The starting design is a 69-residue helical minibinder that lies against nuclear transport factor 2 from Bdelloidea. Its first helix makes nearly all the contacts, with a little help from its third.

Starting binder: MEHYVILLFQYAAMDIADLNPKDAKKMTKAYEKIKKKFEKSDEEDYEEIVDEGEALLDKINKLLKEERQ

Target: MSDFKAIGKAFIDFYYNKFDTGPRDGVAALYEPVNGMMNFNNSDFAKGAQQIAEKLRSLTFQTISHTVSTMDIQPTYDNCILIVVTGALKADNDPPMQFTETFLLRCINNSWLVINNVFRLILHG

Modelled complex:
């Protein structure tokens, strides 16, 4: 798959735009609906579109903005795309916080879907 | 290139669902026209399909921003 960088970049732009500007639970449609997994700053994962949407609705901030600092995109041997992002997250009037986020994408039935996601705020001890 | 076109169609469909009904109807027509063109195309044509798909997404995003204001 020779276009993995373009796909990964377009996915990240779309994902954060939807997350930041629309109802954030709308990004659940980007996940594989049965087995897609999301960790949102927690070691426990939400699994499937329904649990993922519930988790996203439970987040209490009113406004949020993602600013991407770095983006690394790799194809996998099983035709997935691995994406690792670092950047800054601004929630409400709080100071920006550093984050990292990882996505594993697979093309399933003509849709690029997240099968794994891990999001973490970068904390200094 | 074909996998990138698939992504463009996926995102257009998702963004169209967020438009008001009148704009959604107009953008659905544009989307279907490009999709039919893609179904009949060869790899030689994919660059044109990509350009049209990206232009469609840009137009839909402008409409979404106007609705938010």
């Amino acid at each position: 798959m020779s276009d993995f960088k373009a796909i990964g970049k377009a996915f990240i732009d779309f994902y954060y735009n939807k997350f930041d500007t629309g109802p954030r639970d709308g990004v659940a449609a980007l996940y594989e609906p049965v087995n897609g997994m999301m960790n949102f700053n927690n070691s426990d994962f939400a699994k499937g579109a329904q649990q993922i949407a519930e988790k996203l609705r439970s987040l209490t901030f009113q406004t949020i903005s993602h600013t991407v600092s770095t983006m690394d995109i790799q194809p996998t041997y099983d035709n997935c795309i691995l994406i690792v992002v670092t950047g800054a997250l601004k929630a409400d009037n709080d100071p920006p916080m550093q984050f990292t986020e990882t996505f594993l994408l697979r093309c399933i039935n003509n849709s690029w879907l997240v099968i794994n996601n891990v999001f973490r705020l970068i904390l200094h001890g | 290139m074909e996998h990138y076109v698939i992504l463009l169609f996926q995102y257009a469909a998702m963004d169209i669902a967020d438009l008001n009904p009148k704009d959604a109807k107009k953008m659905t027509k544009a989307y279907e026209k490009i999709k039919k063109k893609f179904e009949k195309s060869d790899e030689e044509d994919y660059e044109e399909i990509v350009d049209e798909g990206e232009a469609l997404l840009d137009k839909i995003n402008k409409l979404l921003k106007e609705e938010r204001q």

Below, target residues are always marked as such, and all others belong to the binder. Y4, L7, Y11 and M14 cover a hydrophobic surface that includes target I7, F11, F14 and W112, while D15 and D18 pair with target K18. All structures and binding effects described here come from computation rather than measurement. Each trial is compared with the parent sequence, meaning the best design up to that point.

Problem 1. H3 rests against target M1 and W112 and makes a backbone hydrogen bond to the latter, while D18 forms a salt bridge with target K18. What do H3M and D18W do together?

Solution. Predicted binding is greatly reduced, and the parent sequence stays. No reliable bound arrangement emerges. Tryptophan cannot form the salt bridge, which may contribute, but the two substitutions cannot be judged separately.

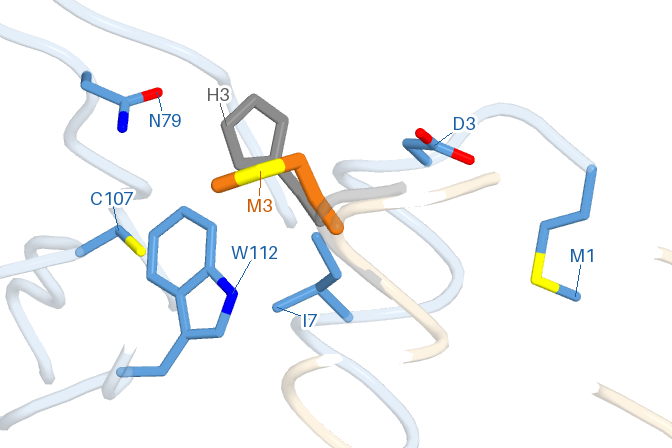
H3M near target M1, D3 and W112, with the old side chain in gray, the new one in orange and target residues in blue. The close-ups each come from a single predicted structure, whose polar contacts are dashed; only those that persist from model to model count as bonds in the text.

Problem 2. D15 touches target F14 and pairs with target K18. How does D15W affect binding?

Solution. The variant is predicted to bind far more weakly and is dropped. Its position on the target is uncertain. A bulky, neutral ring probably fits poorly where a small carboxylate complements the lysine's positive charge.

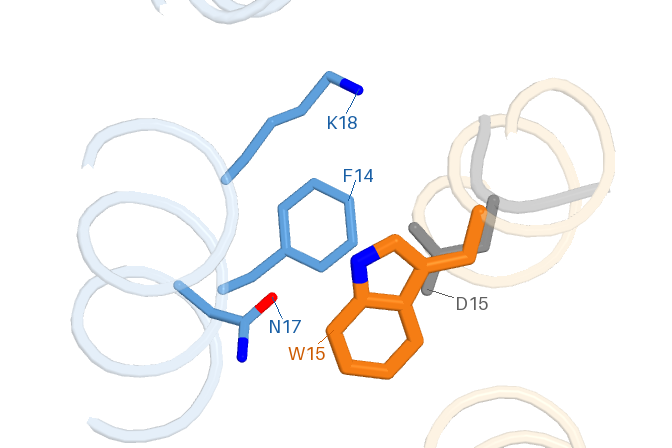
D15W beside target F14, N17 and K18.

Problem 3. Y11 lies against target F11 and F14, and D18 pairs with target K18. What follows from Y11D with D18N?

Solution. The pair is expected to reduce affinity sharply and is set aside. There is no dependable bound structure. Placing a charge against aromatic rings and neutralizing a salt-bridge partner could each be costly.

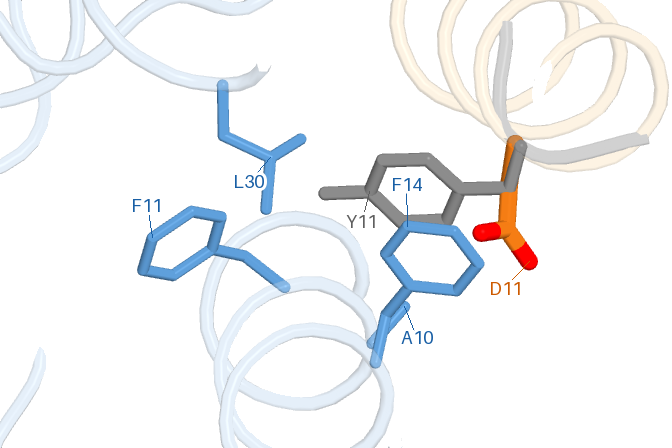
Y11D, overlaid on the earlier design's pose, with target F11 and F14.

Problem 4. What happens when D18E alone lengthens this partner of target K18?

Solution. Predicted binding is essentially unchanged, so the parent sequence keeps D18. E18 forms the same salt bridge, suggesting that the flexible lysine accommodates either acid.

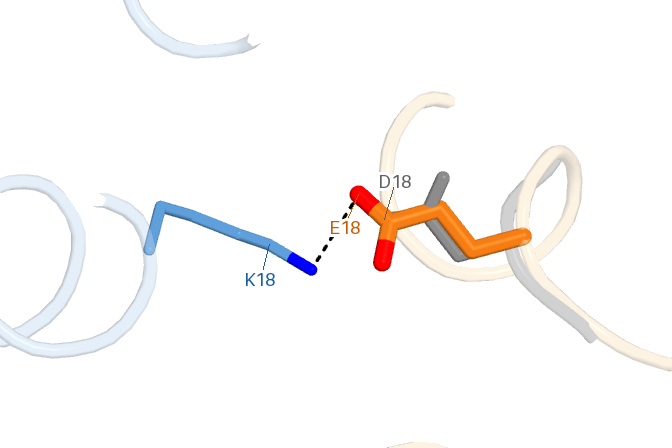
D18E next to target K18.

Problem 5. I6 touches target N110, L7 meets target I7, A10 and W112, D15 contacts target F14 and K18, and R68 hydrogen-bonds to target T21. How do I6M, L7Q, D15E and R68Y fare together?

Solution. Predicted binding is reduced, and none is kept. M6 and E15 preserve their contacts, but Y68 has no stable partner. Q7 leaves target A10 and hydrogen-bonds to the backbone of target I7. Elsewhere, H3 loses target M1, and Y4 its bond to target D3. Polarity in a hydrophobic patch and the missing arginine contact are both plausible causes.

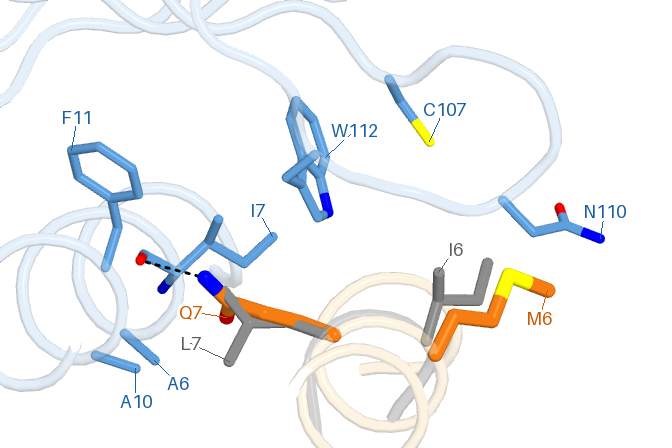
L7Q and I6M among target I7, A10, N110 and W112.

Problem 6. E2 grazes target D3, and Q10 lies along target S111 and W112, hydrogen-bonding to the latter's backbone. Y11 contacts target F11 and F14, and M14 target F14 and L30. What is the effect of E2D, Q10R, Y11F and M14L?

Solution. This combination is predicted to bind much more weakly and is discarded. The binder cannot be placed with confidence. Exchanging glutamine's amide for a long, charged group is the largest chemical change, though any of the substitutions could contribute.

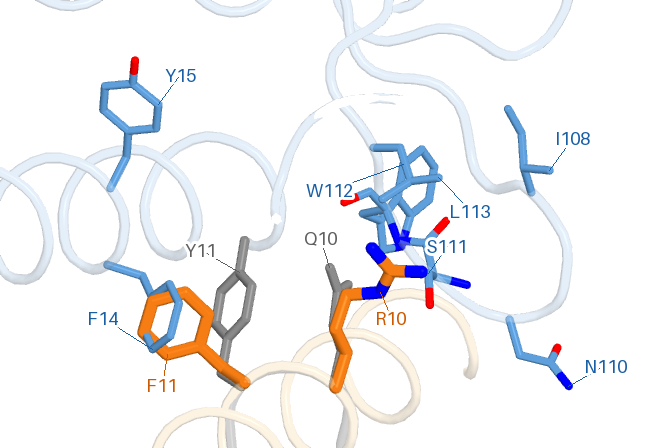
Y11F and Q10R, overlaid on the earlier design's pose, with target F14, S111 and W112.

Problem 7. E2 only brushes target D3, whereas L7 sits against target I7, A10 and W112. What do E2Q and L7V do?

Solution. They are expected to reduce affinity, so the parent sequence stands. The bound arrangement is unclear. Since E2 makes so little contact, the likelier cause is that valine is too short to fill leucine's place.

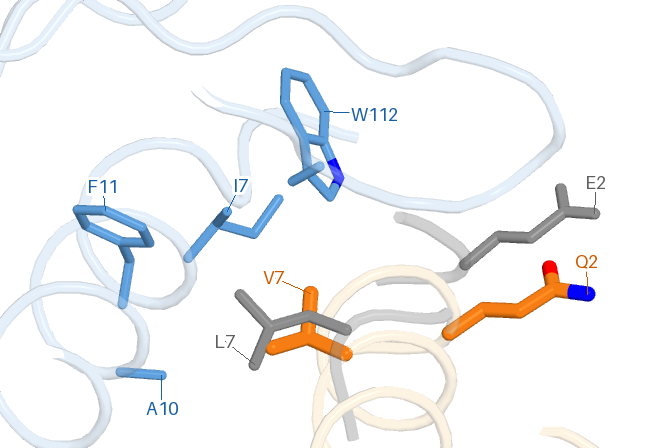
L7V and E2Q, shown with target I7, A10, F11 and W112.

Problem 8. The M1 backbone hydrogen-bonds to target D3, Q10 to target W112 and R68 to target T21, while Y11 touches target F11 and F14. What comes of M1K, Q10L, Y11L and R68T?

Solution. Predicted binding is strongly reduced, and the set is dropped. No trustworthy complex is available to interpret. Leucine cannot supply the side-chain hydrogen bond of Q10, one possible cause among several.

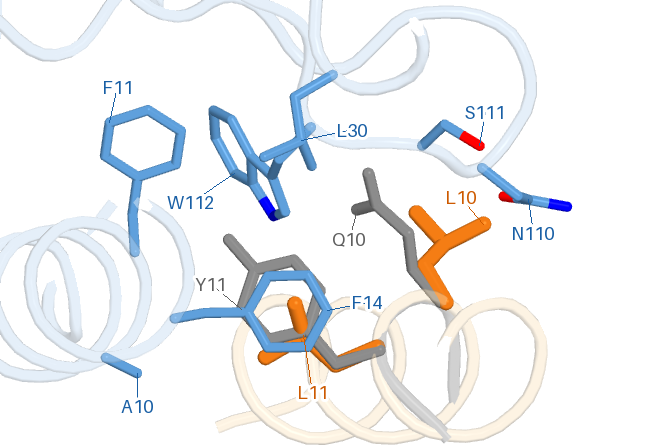
Q10L and Y11L, overlaid on the earlier design's pose, with target F11, F14, S111 and W112.

Problem 9. H3 leans on target M1 and W112, and its backbone bonds to the latter. How does H3G change binding?

Solution. It is expected to enhance affinity and enters the parent sequence. G3 gives up the side-chain packing but makes backbone hydrogen bonds to both target D3 and W112. R68 loses its packing against target T21 while keeping the hydrogen bond. Removing the histidine ring may let this end of the helix settle closer to the target.

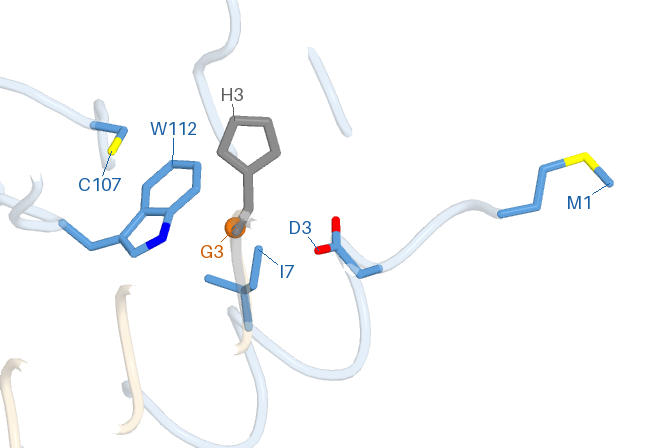
H3G with target M1, D3 and W112.

Problem 10. In the new parent sequence, the M1 backbone bonds to target D3, and I6 touches target C107 and N110. What do M1I and I6L do?

Solution. The variant is predicted to bind far more weakly and is not kept. I1 retains the backbone bond, while L6 holds target N110 but loses target C107. That small difference does not readily explain so large an effect.

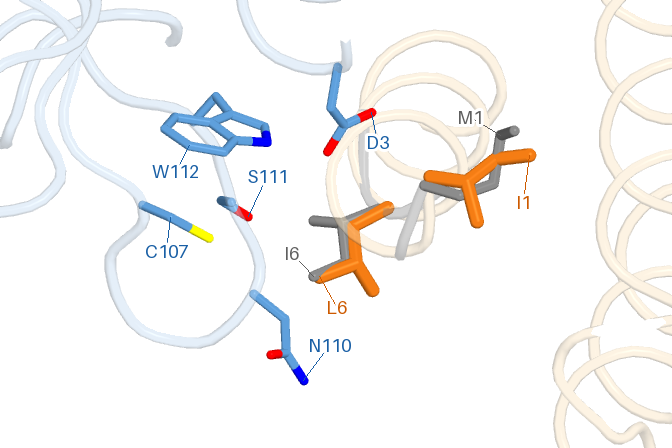
I6L and M1I near target D3, C107 and N110.

Problem 11. L7 contacts target I7, A10 and W112, and Q10 target S111 and W112. D15 meets target F14 and K18, and R68 bonds to target T21. How do L7T, Q10D, D15E and R68L fare?

Solution. A large reduction in affinity is expected, leaving the parent sequence as it is. T7 only skims target I7 and W112, and D10 hydrogen-bonds to target S111 instead of target W112. E15 keeps its contacts, and L68 rests on target T21. Y4 and Y11 gain target A10, but G3 and Y4 lose backbone bonds to target W112 and D3, respectively, and I6 loses target C107. The shorter side chains at 7 and 10 may shift the helix.

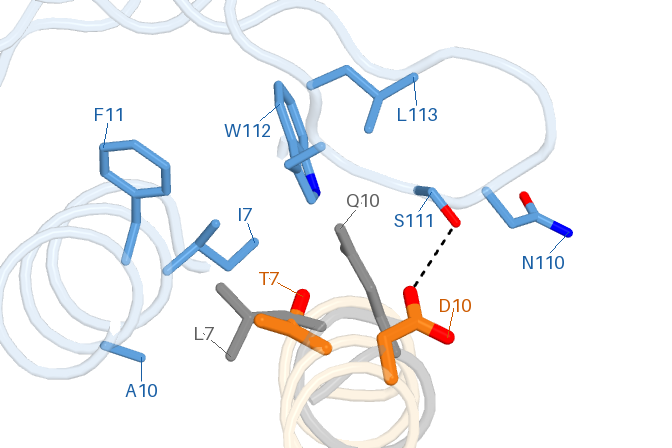
Q10D and L7T with target I7, S111 and W112.

Problem 12. Q10 bonds to the backbone of target W112, and M14 lies against target F14 and L30. What follows from Q10R with M14Y?

Solution. Predicted binding is greatly reduced, and both are discarded. How the variant would sit is unresolved. Arginine may disrupt the hydrogen bond, and a rigid tyrosine may crowd a space suited to flexible methionine.

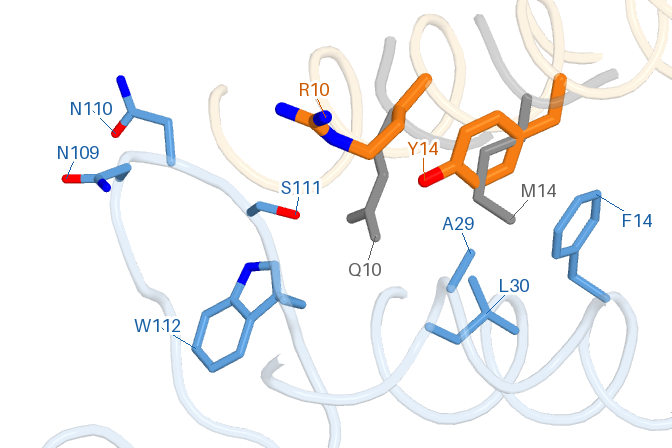
M14Y and Q10R beside target F14, L30, S111 and W112.

Problem 13. Y11 touches target F11 and F14, while G53, in the third helix, has no lasting target contact. What do Y11L and G53L do?

Solution. The variant is predicted to bind more tightly and becomes the parent sequence. L11 keeps target F14, and L7 picks up target F11. R68 regains its packing against target T21, although I6 loses target C107. L53 still has no steady partner on the target, but leucine favors helices more than glycine does and may stabilize the binder. Either substitution could account for the gain.

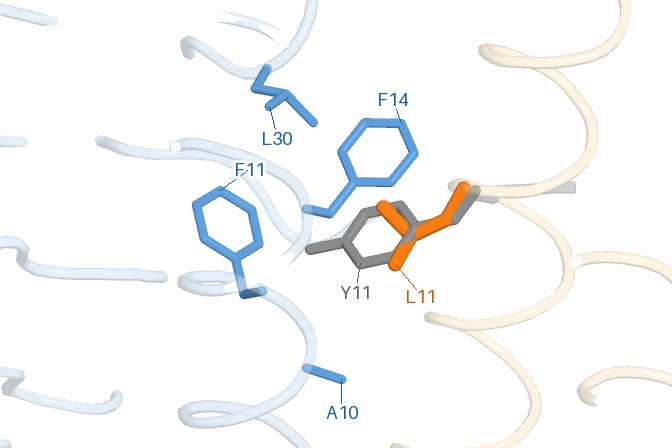
Y11L among target A10, F11, F14 and L30.

Problem 14. E2 brushes target D3, and I6 touches target N110. V50 and I60, in the third helix, make no stable target contact. What is the effect of E2I, I6H, V50A and I60S?

Solution. Predicted binding is improved, and all four join the parent sequence. Their own contacts are essentially the same, but N61 now hydrogen-bonds to target N17. Smaller side chains at 50 and 60 might let the third helix adjust, though no single substitution can be credited.

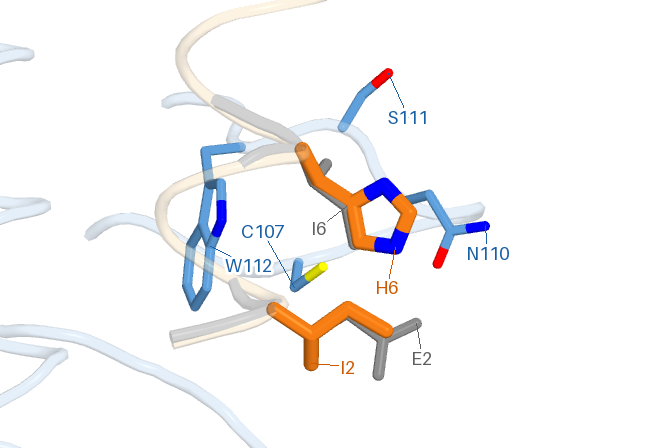
I6H and E2I, shown with target C107, N110, S111 and W112.

Problem 15. L11 rests against target F14. How does L11W affect binding?

Solution. It is expected to reduce affinity markedly, so L11 stays. No convincing bound structure results. Since tyrosine and leucine both fit here, tryptophan's double ring is probably too large.

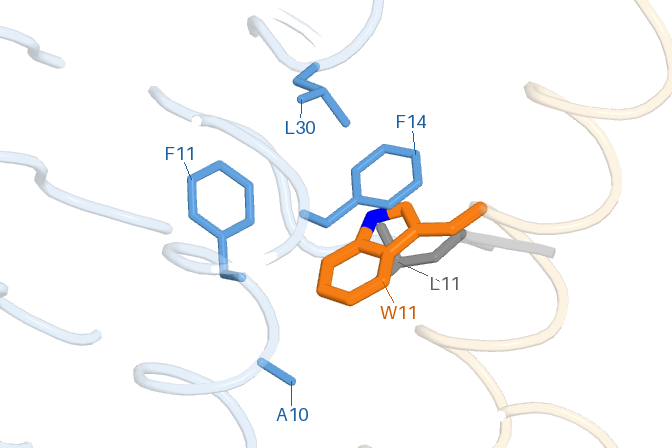
L11W with target A10, F11, F14 and L30.

Problem 16. Q10 lies along target S111 and W112 and bonds to the latter's backbone. What does Q10H do alone?

Solution. This variant is predicted to bind much more weakly, and Q10 is retained. H10 touches target L30 instead, giving up both original partners. The ring apparently cannot reproduce the reach and hydrogen-bond geometry of glutamine, consistent with the losses in trials containing arginine, leucine or aspartate here.

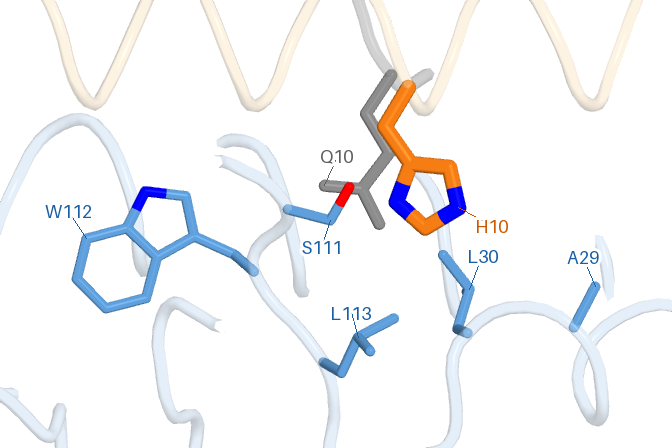
Q10H near target L30, S111 and W112.

Problem 17. G3 makes a backbone hydrogen bond to target W112, and L57, in the third helix, lightly touches target F14. What comes of G3I with L57Q?

Solution. Predicted binding is sharply reduced, and neither is kept. The binder has no well-defined placement. Branched isoleucine may block the close approach that glycine allows, while glutamine at 57 could disturb the binder's own packing.

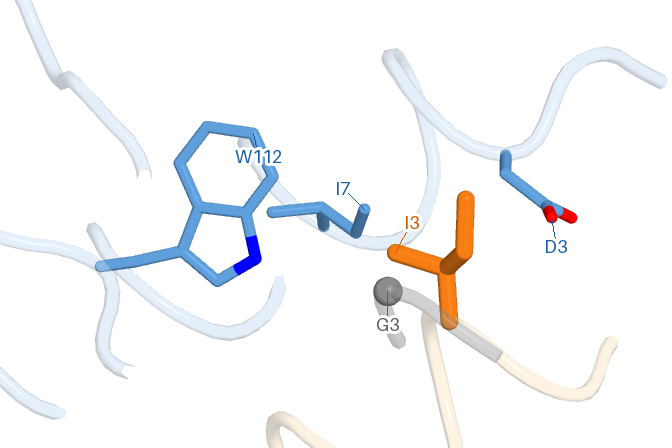
G3I beside target D3, I7 and W112.

Problem 18. L7 sits among target I7, A10, F11 and W112. What does L7F do?

Solution. The substitution is expected to reduce affinity, so L7 stays. F7 touches the same residues, and L11 gains target A10. However, the G3 backbone bond moves from target W112 to target D3, H6 loses target N110, and Q10 loses its packing against target W112. The larger ring seems to fit only by displacing its neighbors.

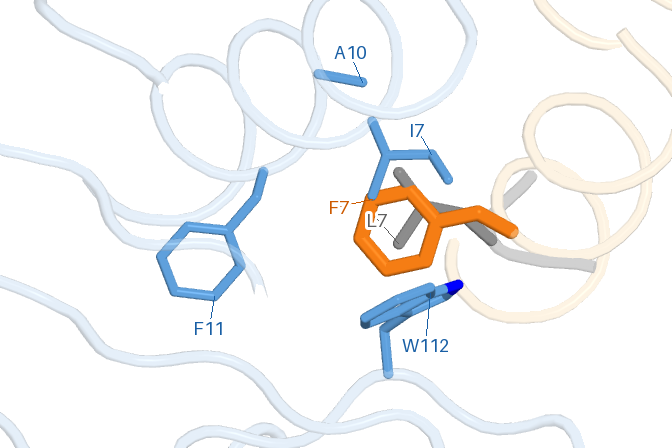
L7F among target I7, A10, F11 and W112.

The best design overall comes from trial 14 and carries E2I, H3G, I6H, Y11L, V50A, G53L and I60S. It is predicted to bind far more tightly than the starting design, and its interface is modelled with confidence.

Final binder: MIGYVHLLFQLAAMDIADLNPKDAKKMTKAYEKIKKKFEKSDEEDYEEIADELEALLDKSNKLLKEERQ

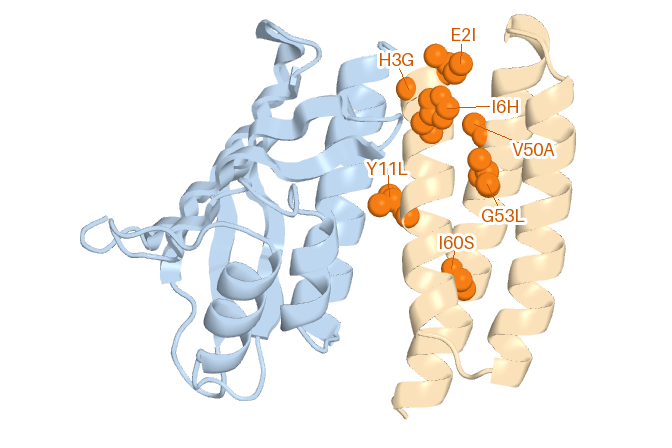
The final complex, with the target in pale blue, the binder in pale orange and side chains that differ from the start as orange spheres.

Against this target, the predictions favor a closely seated first helix with medium-sized hydrophobic side chains at its center. L7 fits among target I7, A10, F11 and W112, L11 meets target F14, and M14 spans target F14, A29 and L30, while Y4 covers target A6 and I7. Around target W112, they favor glycine at position 3 for a backbone hydrogen bond and glutamine at 10 for a side-chain one. Acids at 15 and 18 complement target K18, with aspartate or glutamate serving at 18. From the third helix, N61 and R68 add hydrogen bonds to target N17 and T21, though their individual value is untested.

The clearest things to avoid are tryptophan at 11 or 15, phenylalanine at 7 and histidine at 10. With less certainty, because the substitutions come in groups, the predictions also disfavor short or polar residues at 7, bulky hydrophobic ones at 3, other replacements for Q10 and loss of the charge at 18.